The target was SecB, a bacterial chaperone that keeps proteins unfolded on their way to export.

Target sequence: MAETQEKPKGINLAVGAQYIKDLSFENSHFLTHIQSPPAQPETDVKFDVQSTPLEDGKTEVVLRLVGTVKSQDKPIYILDLSYAGLFILSGATQSMAEDIFMVECPRILFPFVRGIVTNITQDSGFPPLYLAPAIDFASIWHQKKSKKTDAPEKGA

Starting 68-residue minibinder: SHYPRPRYRLSPGAPARVLEAMFVRFVLINPPGVSEEEARRYARENEADMRRDPQAFYERFLREAGLQ

Folding the sequences together gives this model.
């Protein structure tokens, strides 16, 4: 349950440095005389979240996006972005801390990820990858906790 | 302290606009404080080096800018 709209007394989350850990772009070598935009490009977006405790009480939360843009089952490009933030959380139980790092923190990072992806792809000459304004990170986390074999949730 | 150096990789055939946008986003965030115009100009003037070894190119930029 997300009961922390107003944090219980004693819970504090501070957001520190943010940075790109990994960034890659691979486009198809298949550049043909057909340079028209694909009529209906298919996009596939997968998110993954990892948290790693660091020294001095910080936790690194990494939001990874893998976006694939295809036409007729042939990839046009793949964008792979791992965007990280350092967080300091105090006053939470272990169960609450996990939910905060795996849901609230990626929610904080996501607007920056969306902006980076838009900026890179918007003027690329390929079909742009526009991400939905919000991603259900709680659902992604709940599926990981249940040990499902499915891929991470696709972006809208 | 020792932060892992950020990593990025570019397709050898990526359009120049993609290479430029990726480099600019990368250096504006890692590290903050570099002007967008400076990063963009540097990427445009050094496209061949950037394609050849993007990681070394980024690290060279930091040294030349006095940031690392």

The site combined an exposed strand edge, around target Ile20 to Phe25, with a neighbouring helix bearing Ile116, Asn119 and Ile120. The binder paired with that edge through the backbone of its Arg7, Arg9 and Ser11, and laid its first helix across the adjacent hydrophobic surface. All structures and binding outcomes here were computed predictions, not measurements. Each candidate was made from the best design so far, called the parent, and compared with it.

## Candidate 1

P15L/M22F/I29E was predicted to underperform the parent by a wide margin. The variant could not be placed reliably on the target. Binder Pro15 had touched target Phe126, while Met22 and Ile29 had covered largely hydrophobic patches. A rigid ring at 22 or a charge at 29 may have fitted poorly, but neither was tested alone.

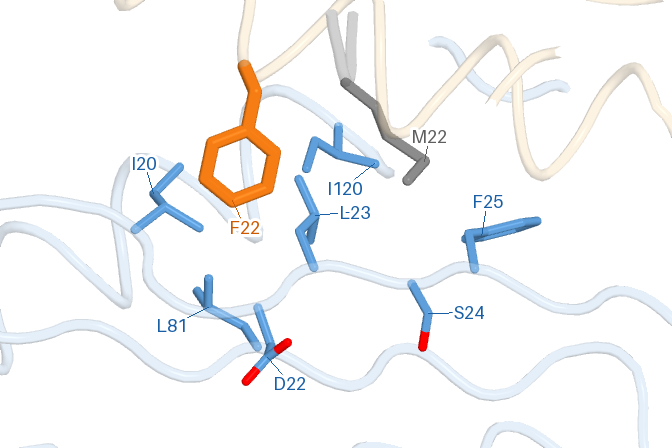
M22F laid onto the parent's pose near target Leu23, Phe25 and Ile120, with the old side chain gray, the new one orange and target residues blue. In every panel, a dashed line is a polar contact in that particular model; the text follows the consensus of the predictions, so the two can differ.

## Candidate 2

Under Y8M, the modelled interaction was essentially unaffected. Binder Tyr8 had rested against target Leu23, which methionine only grazed, suggesting that the ring contributed little there. The parent was kept.

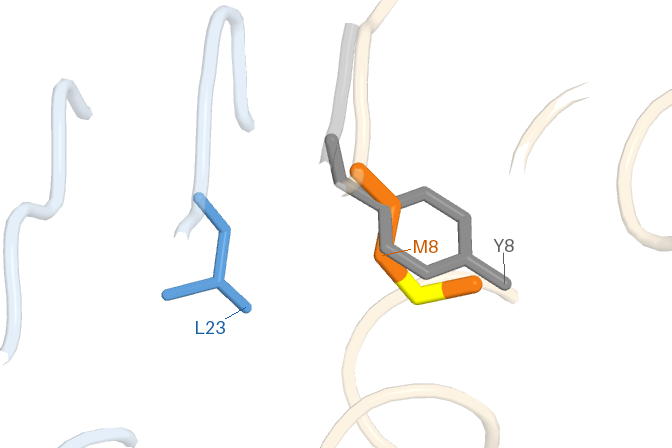
Y8M beside target Leu23.

## Candidate 3

The M22F/F26T/I29A variant was a weaker predicted binder than the parent. Its placement was uncertain, so no new contacts could be read. Binder Phe26 had covered target Ile20 and Leu23, a greasy surface that a polar threonine might suit less well. M22F recurred, but again in company.

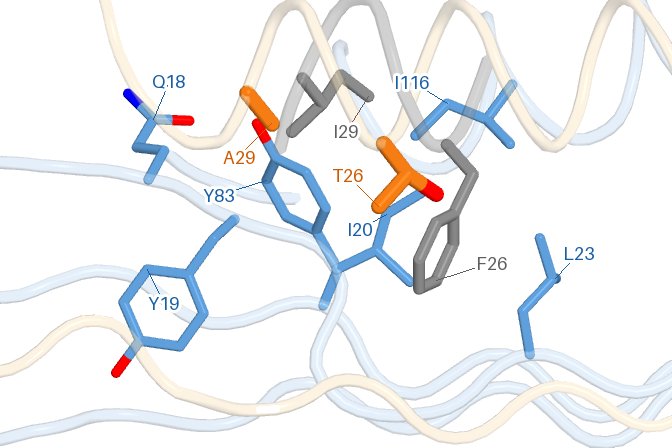
I29A and F26T near target Tyr19, Ile20, Leu23 and Ile116.

## Candidate 4

With R7K/R9H/A21Y, predicted binding weakened sharply. No dependable arrangement emerged. Binder Arg7 and Arg9 had paired with the target strand, Arg7 also forming a salt bridge to target Asp22. Binder Ala21 had sat against target Ile120, where a tyrosine may have lacked room.

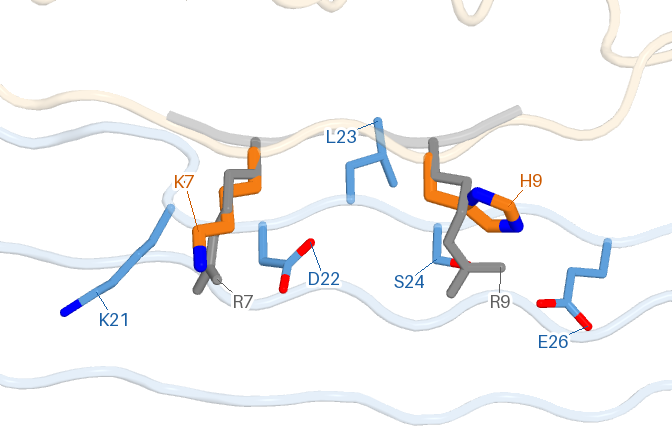
R9H and R7K along target Lys21 to Ser24 and Glu26.

## Candidate 5

When the binder took on L10F/F26V/I29A, the result was a large predicted improvement. Binder Phe10 settled against target Phe25, which leucine had scarcely reached. Val26 and Ala29 both kept contact with target Ile20, but the former gave up Leu23 and the latter Tyr19, Tyr83 and Ile116.

Smaller side chains may have let the helix seat more comfortably while the new ring extended the hydrophobic contact, though no single change could be credited. I29A had also appeared in candidate 3, so it did not guarantee a gain. All three changes passed into the new parent.

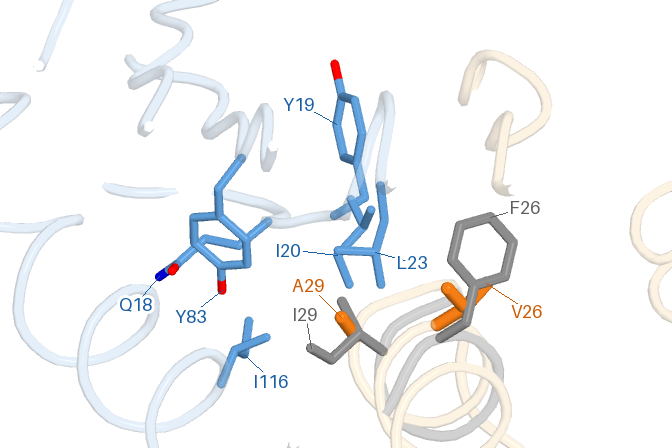
I29A and F26V near target Tyr19, Ile20, Tyr83 and Ile116.

## Candidate 6

V18L matched the parent in predicted binding. Binder Val18 had touched target Phe25 and Ser124, and the longer leucine also reached Ile120. The extra contact brought no evident benefit, and the change was set aside.

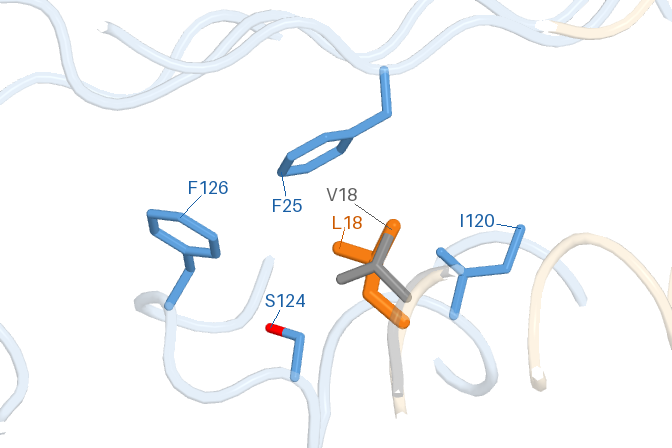
V18L among target Phe25, Ile120, Ser124 and Phe126.

## Candidate 7

Under R7Q/V18M/R25I, the computed interaction was strongly disfavoured. Binder Gln7 preserved the backbone pairing, and Met18 added contact with target Ile120, although Ala21 lost its own. Ile25 still lay against the target helix but could not make arginine's hydrogen bond to Asn119. That lost bond, or the removal of positive charge near target Asp22, may have been costly.

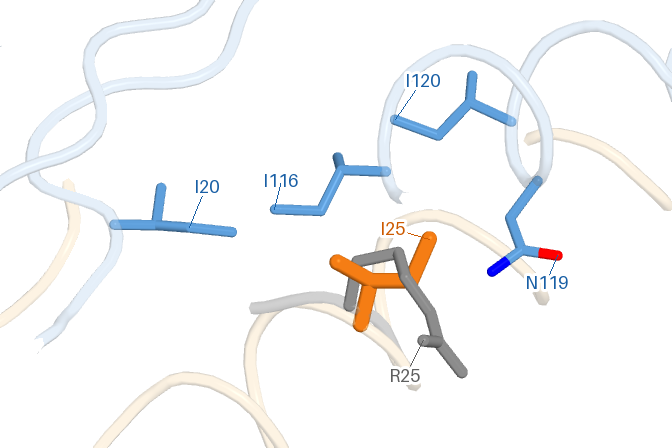
R25I facing target Ile116, Asn119 and Ile120.

## Candidate 8

The P6A/R9Q/S11N variant was a much weaker predicted binder than the parent. Binder Ala6 gained contact with target Ile20, but Gln9 lost arginine's backbone hydrogen bond to target Phe25 and its contact with Ser24. Asn11 touched target Glu26 and Asn27, yet lacked serine's hydrogen bond to the Asn27 backbone. The added contacts apparently did not make up for a frayed strand pairing.

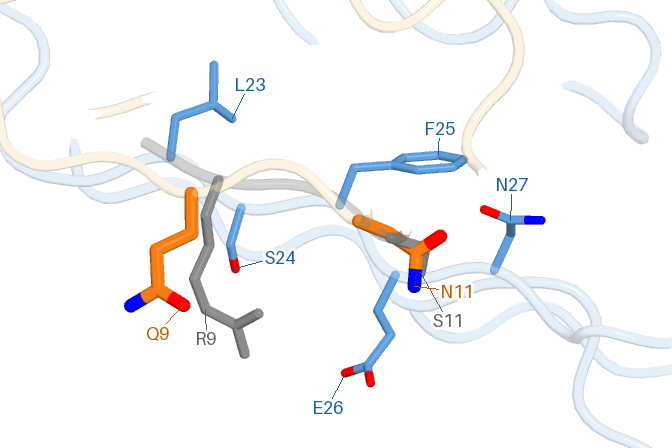
R9Q and S11N along target Leu23 to Asn27.

## Candidate 9

With Y8M/V18L/F57L, predicted binding improved. Binder Met8 again only brushed target Leu23, while Leu18 added Ile120 and Phe126 to the target residues that valine had reached. Position 57, in the binder's third helix, had no lasting target contact before or after. Elsewhere, binder Phe10 and Val26 gained target Leu23, and Ala14 gained Phe25.

Y8M and V18L had each been neutral alone, so F57L may have adjusted the binder's fold, or the changes may have worked only together. This candidate became the parent.

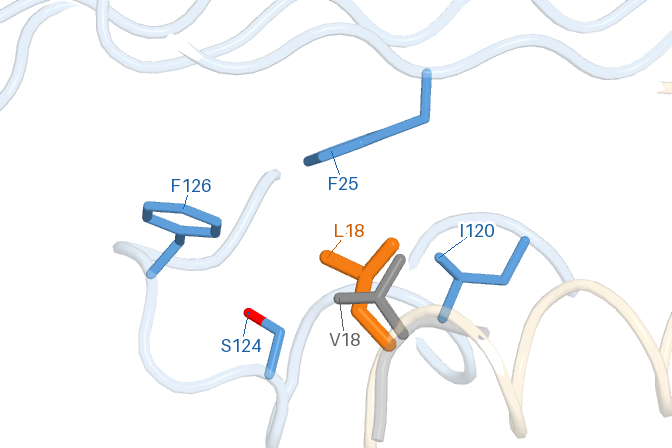
V18L with target Phe25, Ile120, Ser124 and Phe126.

## Candidate 10

Taking on R7Q/A14E/N30H brought a large predicted loss of binding. Binder Glu14 gained a hydrogen bond to target Asn27, and His30 met Tyr19 more fully than asparagine had. However, Gln7 could not keep arginine's salt bridge to target Asp22, and binder Phe10 lost Leu23. Both candidates carrying R7Q had fared badly, hinting at a preference for positive charge without isolating it.

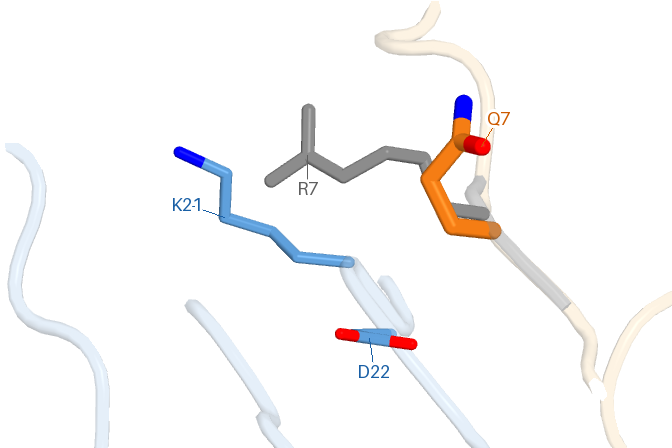
R7Q beside target Lys21 and Asp22.

## Candidate 11

L18F/M22I/A29V fell far short of the parent in predicted binding. Binder Phe18 additionally reached target Thr121, Ile22 kept methionine's partners, and Val29 added target Tyr19 and Ile116. Meanwhile, binder Phe10 and Val26 both lost target Leu23. Bulkier or more branched side chains may have shifted the helix away from its better fit.

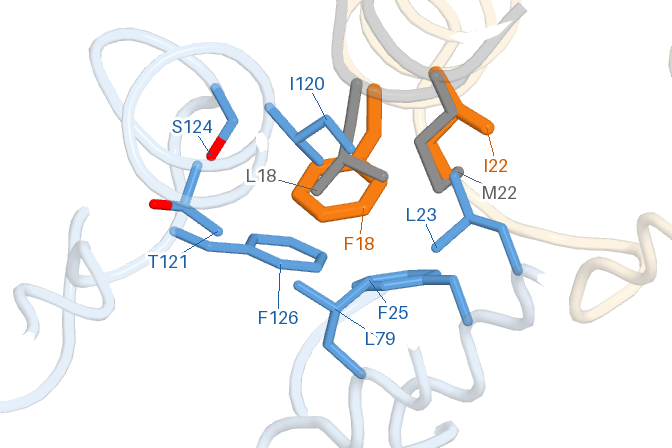
L18F and M22I near target Leu23, Phe25, Ile120 and Phe126.

## Candidate 12

Under P6L, the modelled interaction was heavily disfavoured. Binder Pro6 had only skimmed target Ile20 and Lys21, and leucine skimmed just Lys21. The more telling loss was at binder Tyr3, which left target Ala17 and Tyr19. Proline restricts the backbone, so it probably helped hold the binder's N-terminal segment against the target.

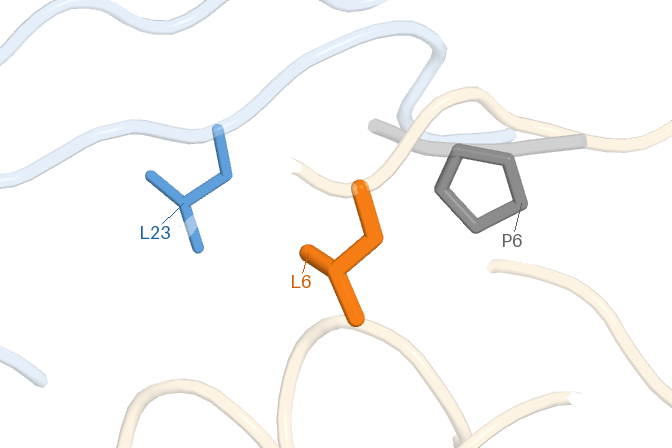
P6L near target Leu23, with the parent laid onto the new pose.

## Candidate 13

The Y3A/R9H/N30A variant was a weaker predicted binder than the parent. Binder Ala3 kept target Tyr19 but lost Ala17. His9 retained the backbone pairing and traded contact with target Ser24 for a hydrogen bond to Glu26, while position 30 remained at the fringe. Losing the tyrosine's broad surface was a plausible cause, though not a separable one.

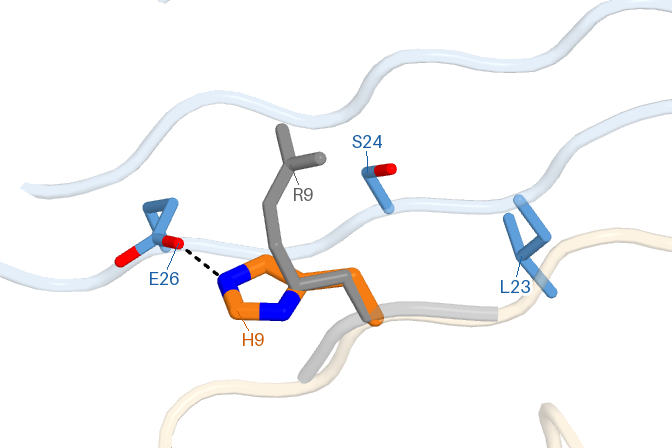
R9H beside target Leu23, Ser24 and Glu26.

## Candidate 14

With P31A, predicted binding improved. Neither residue at binder position 31 made lasting contact with the target, but neighbouring Asn30 now rested against target Tyr19 and Ile20. Removing proline's constraint may have let the end of the helix settle closer. The change was carried into the new parent.

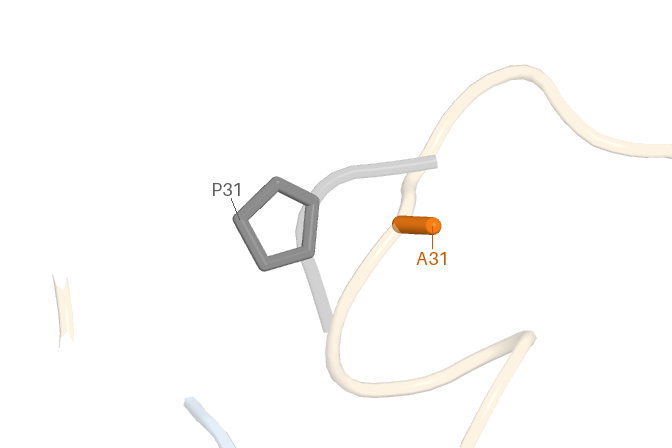
P31A, with no target residue close enough to be drawn.

## Candidate 15

Taking on R17K left predicted binding about the same. Binder Arg17 had donated a hydrogen bond to the backbone of target Asp123, which lysine hardly reached. That bond seemed dispensable, at least with the charge preserved. The parent stayed.

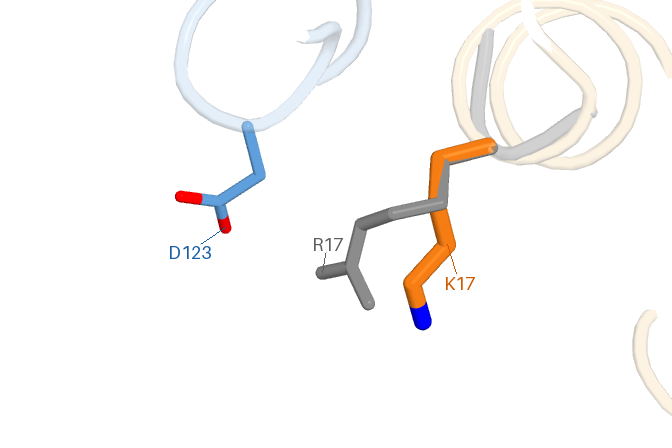
R17K near target Asp123.

## Candidate 16

M8F/A29I/N30R was predicted to underperform the parent badly. Binder Phe8, like methionine, only brushed target Leu23, while Ile29 regained Tyr83 and Ile116. Arg30 lost asparagine's contacts with target Tyr19 and Ile20, including a hydrogen bond to the Ile20 backbone. As in candidate 11, enlarging position 29 coincided with binder Phe10 and Val26 leaving target Leu23, suggesting that bulk there propped the helix away.

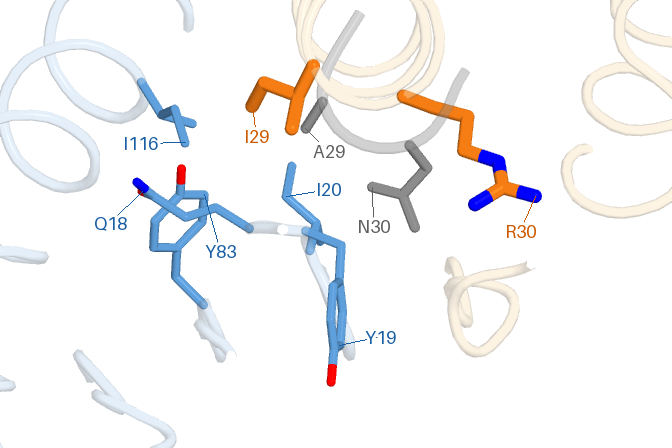
A29I and N30R near target Tyr19, Ile20, Tyr83 and Ile116.

## Candidate 17

Under R7K, the computed interaction was essentially unaffected. Binder Lys7 kept arginine's backbone bonds to target Lys21 and Leu23 and its contact with Asp22. Either long, positive side chain seemed acceptable, which pointed toward the other changes as the trouble in candidate 4. Arginine was retained.

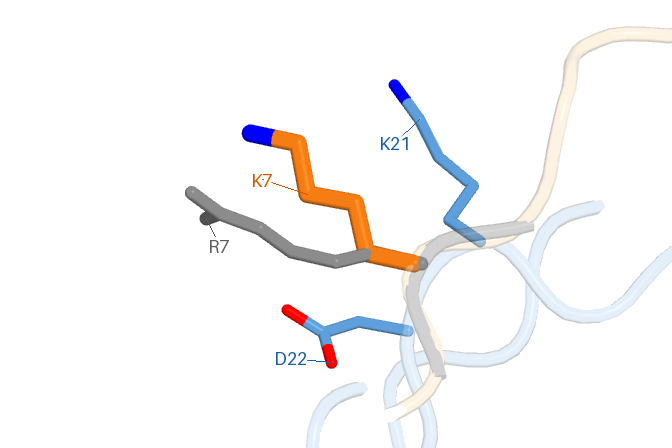
R7K beside target Lys21 and Asp22.

## Candidate 18

The R7Y/R9V/P15M variant was a far weaker predicted binder than the parent. Its position on the target was unresolved. The changes removed both of the binder's strand arginines, which lay near target Asp22 and Glu26, along with the proline that had touched target Phe126. Lost charge or a looser loop could each have contributed.

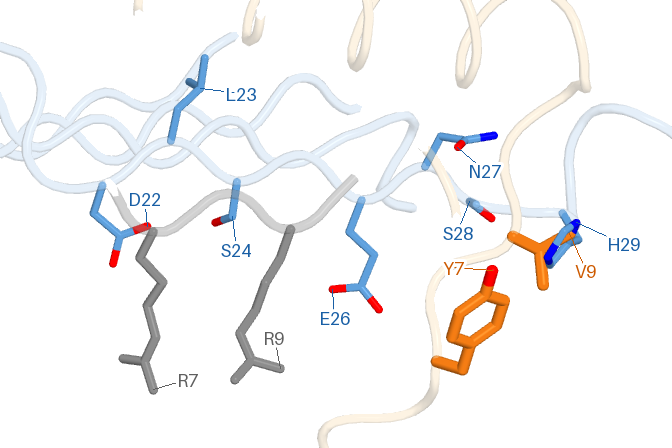
R7Y and R9V laid onto the parent's pose near target Asp22, Leu23, Ser24 and Glu26.

## What the predictions favoured

The best design was candidate 14, carrying Y8M/L10F/V18L/F26V/I29A/P31A/F57L. It was predicted to bind far better than the start, with a confidently modelled interface.

Its sequence: SHYPRPRMRFSPGAPARLLEAMFVRVVLANAPGVSEEEARRYARENEADMRRDPQALYERFLREAGLQ

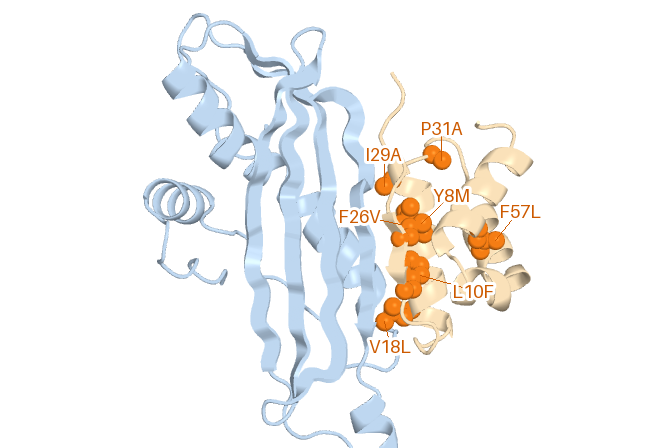
The whole final complex, with the target pale blue, the binder pale orange and side chains that differ from the start as orange spheres.

The predictions favoured a binder strand whose backbone, at positions 7, 9 and 11, paired with target Lys21, Leu23 and Phe25. Arginine or lysine suited position 7, beside target Asp22. Arg9 and Ser11 were never bettered, although they were only replaced alongside other changes. Pro6 appeared to hold binder Tyr3 against target Ala17 and Tyr19.

Over target Ile20, Leu23, Phe25 and Ile120, the favoured binder surface was hydrophobic and closely fitted: aromatic Phe10, medium-sized Leu18 and Met22, and small Ala21, Val26 and Ala29. Binder Arg25 and Asn30 added hydrogen bonds to target Asn119 and the Ile20 backbone, with alanine preferred to proline at 31. Positions 8 and 17 tolerated the single changes tried.

The predictions argued against leucine in place of Pro6 and, less directly, against removing the binder strand's positive charges or crowding its helix at 21, 22 and 29. Extra contacts were not enough in themselves, especially when they came at the expense of the strand pairing or the fit around target Leu23.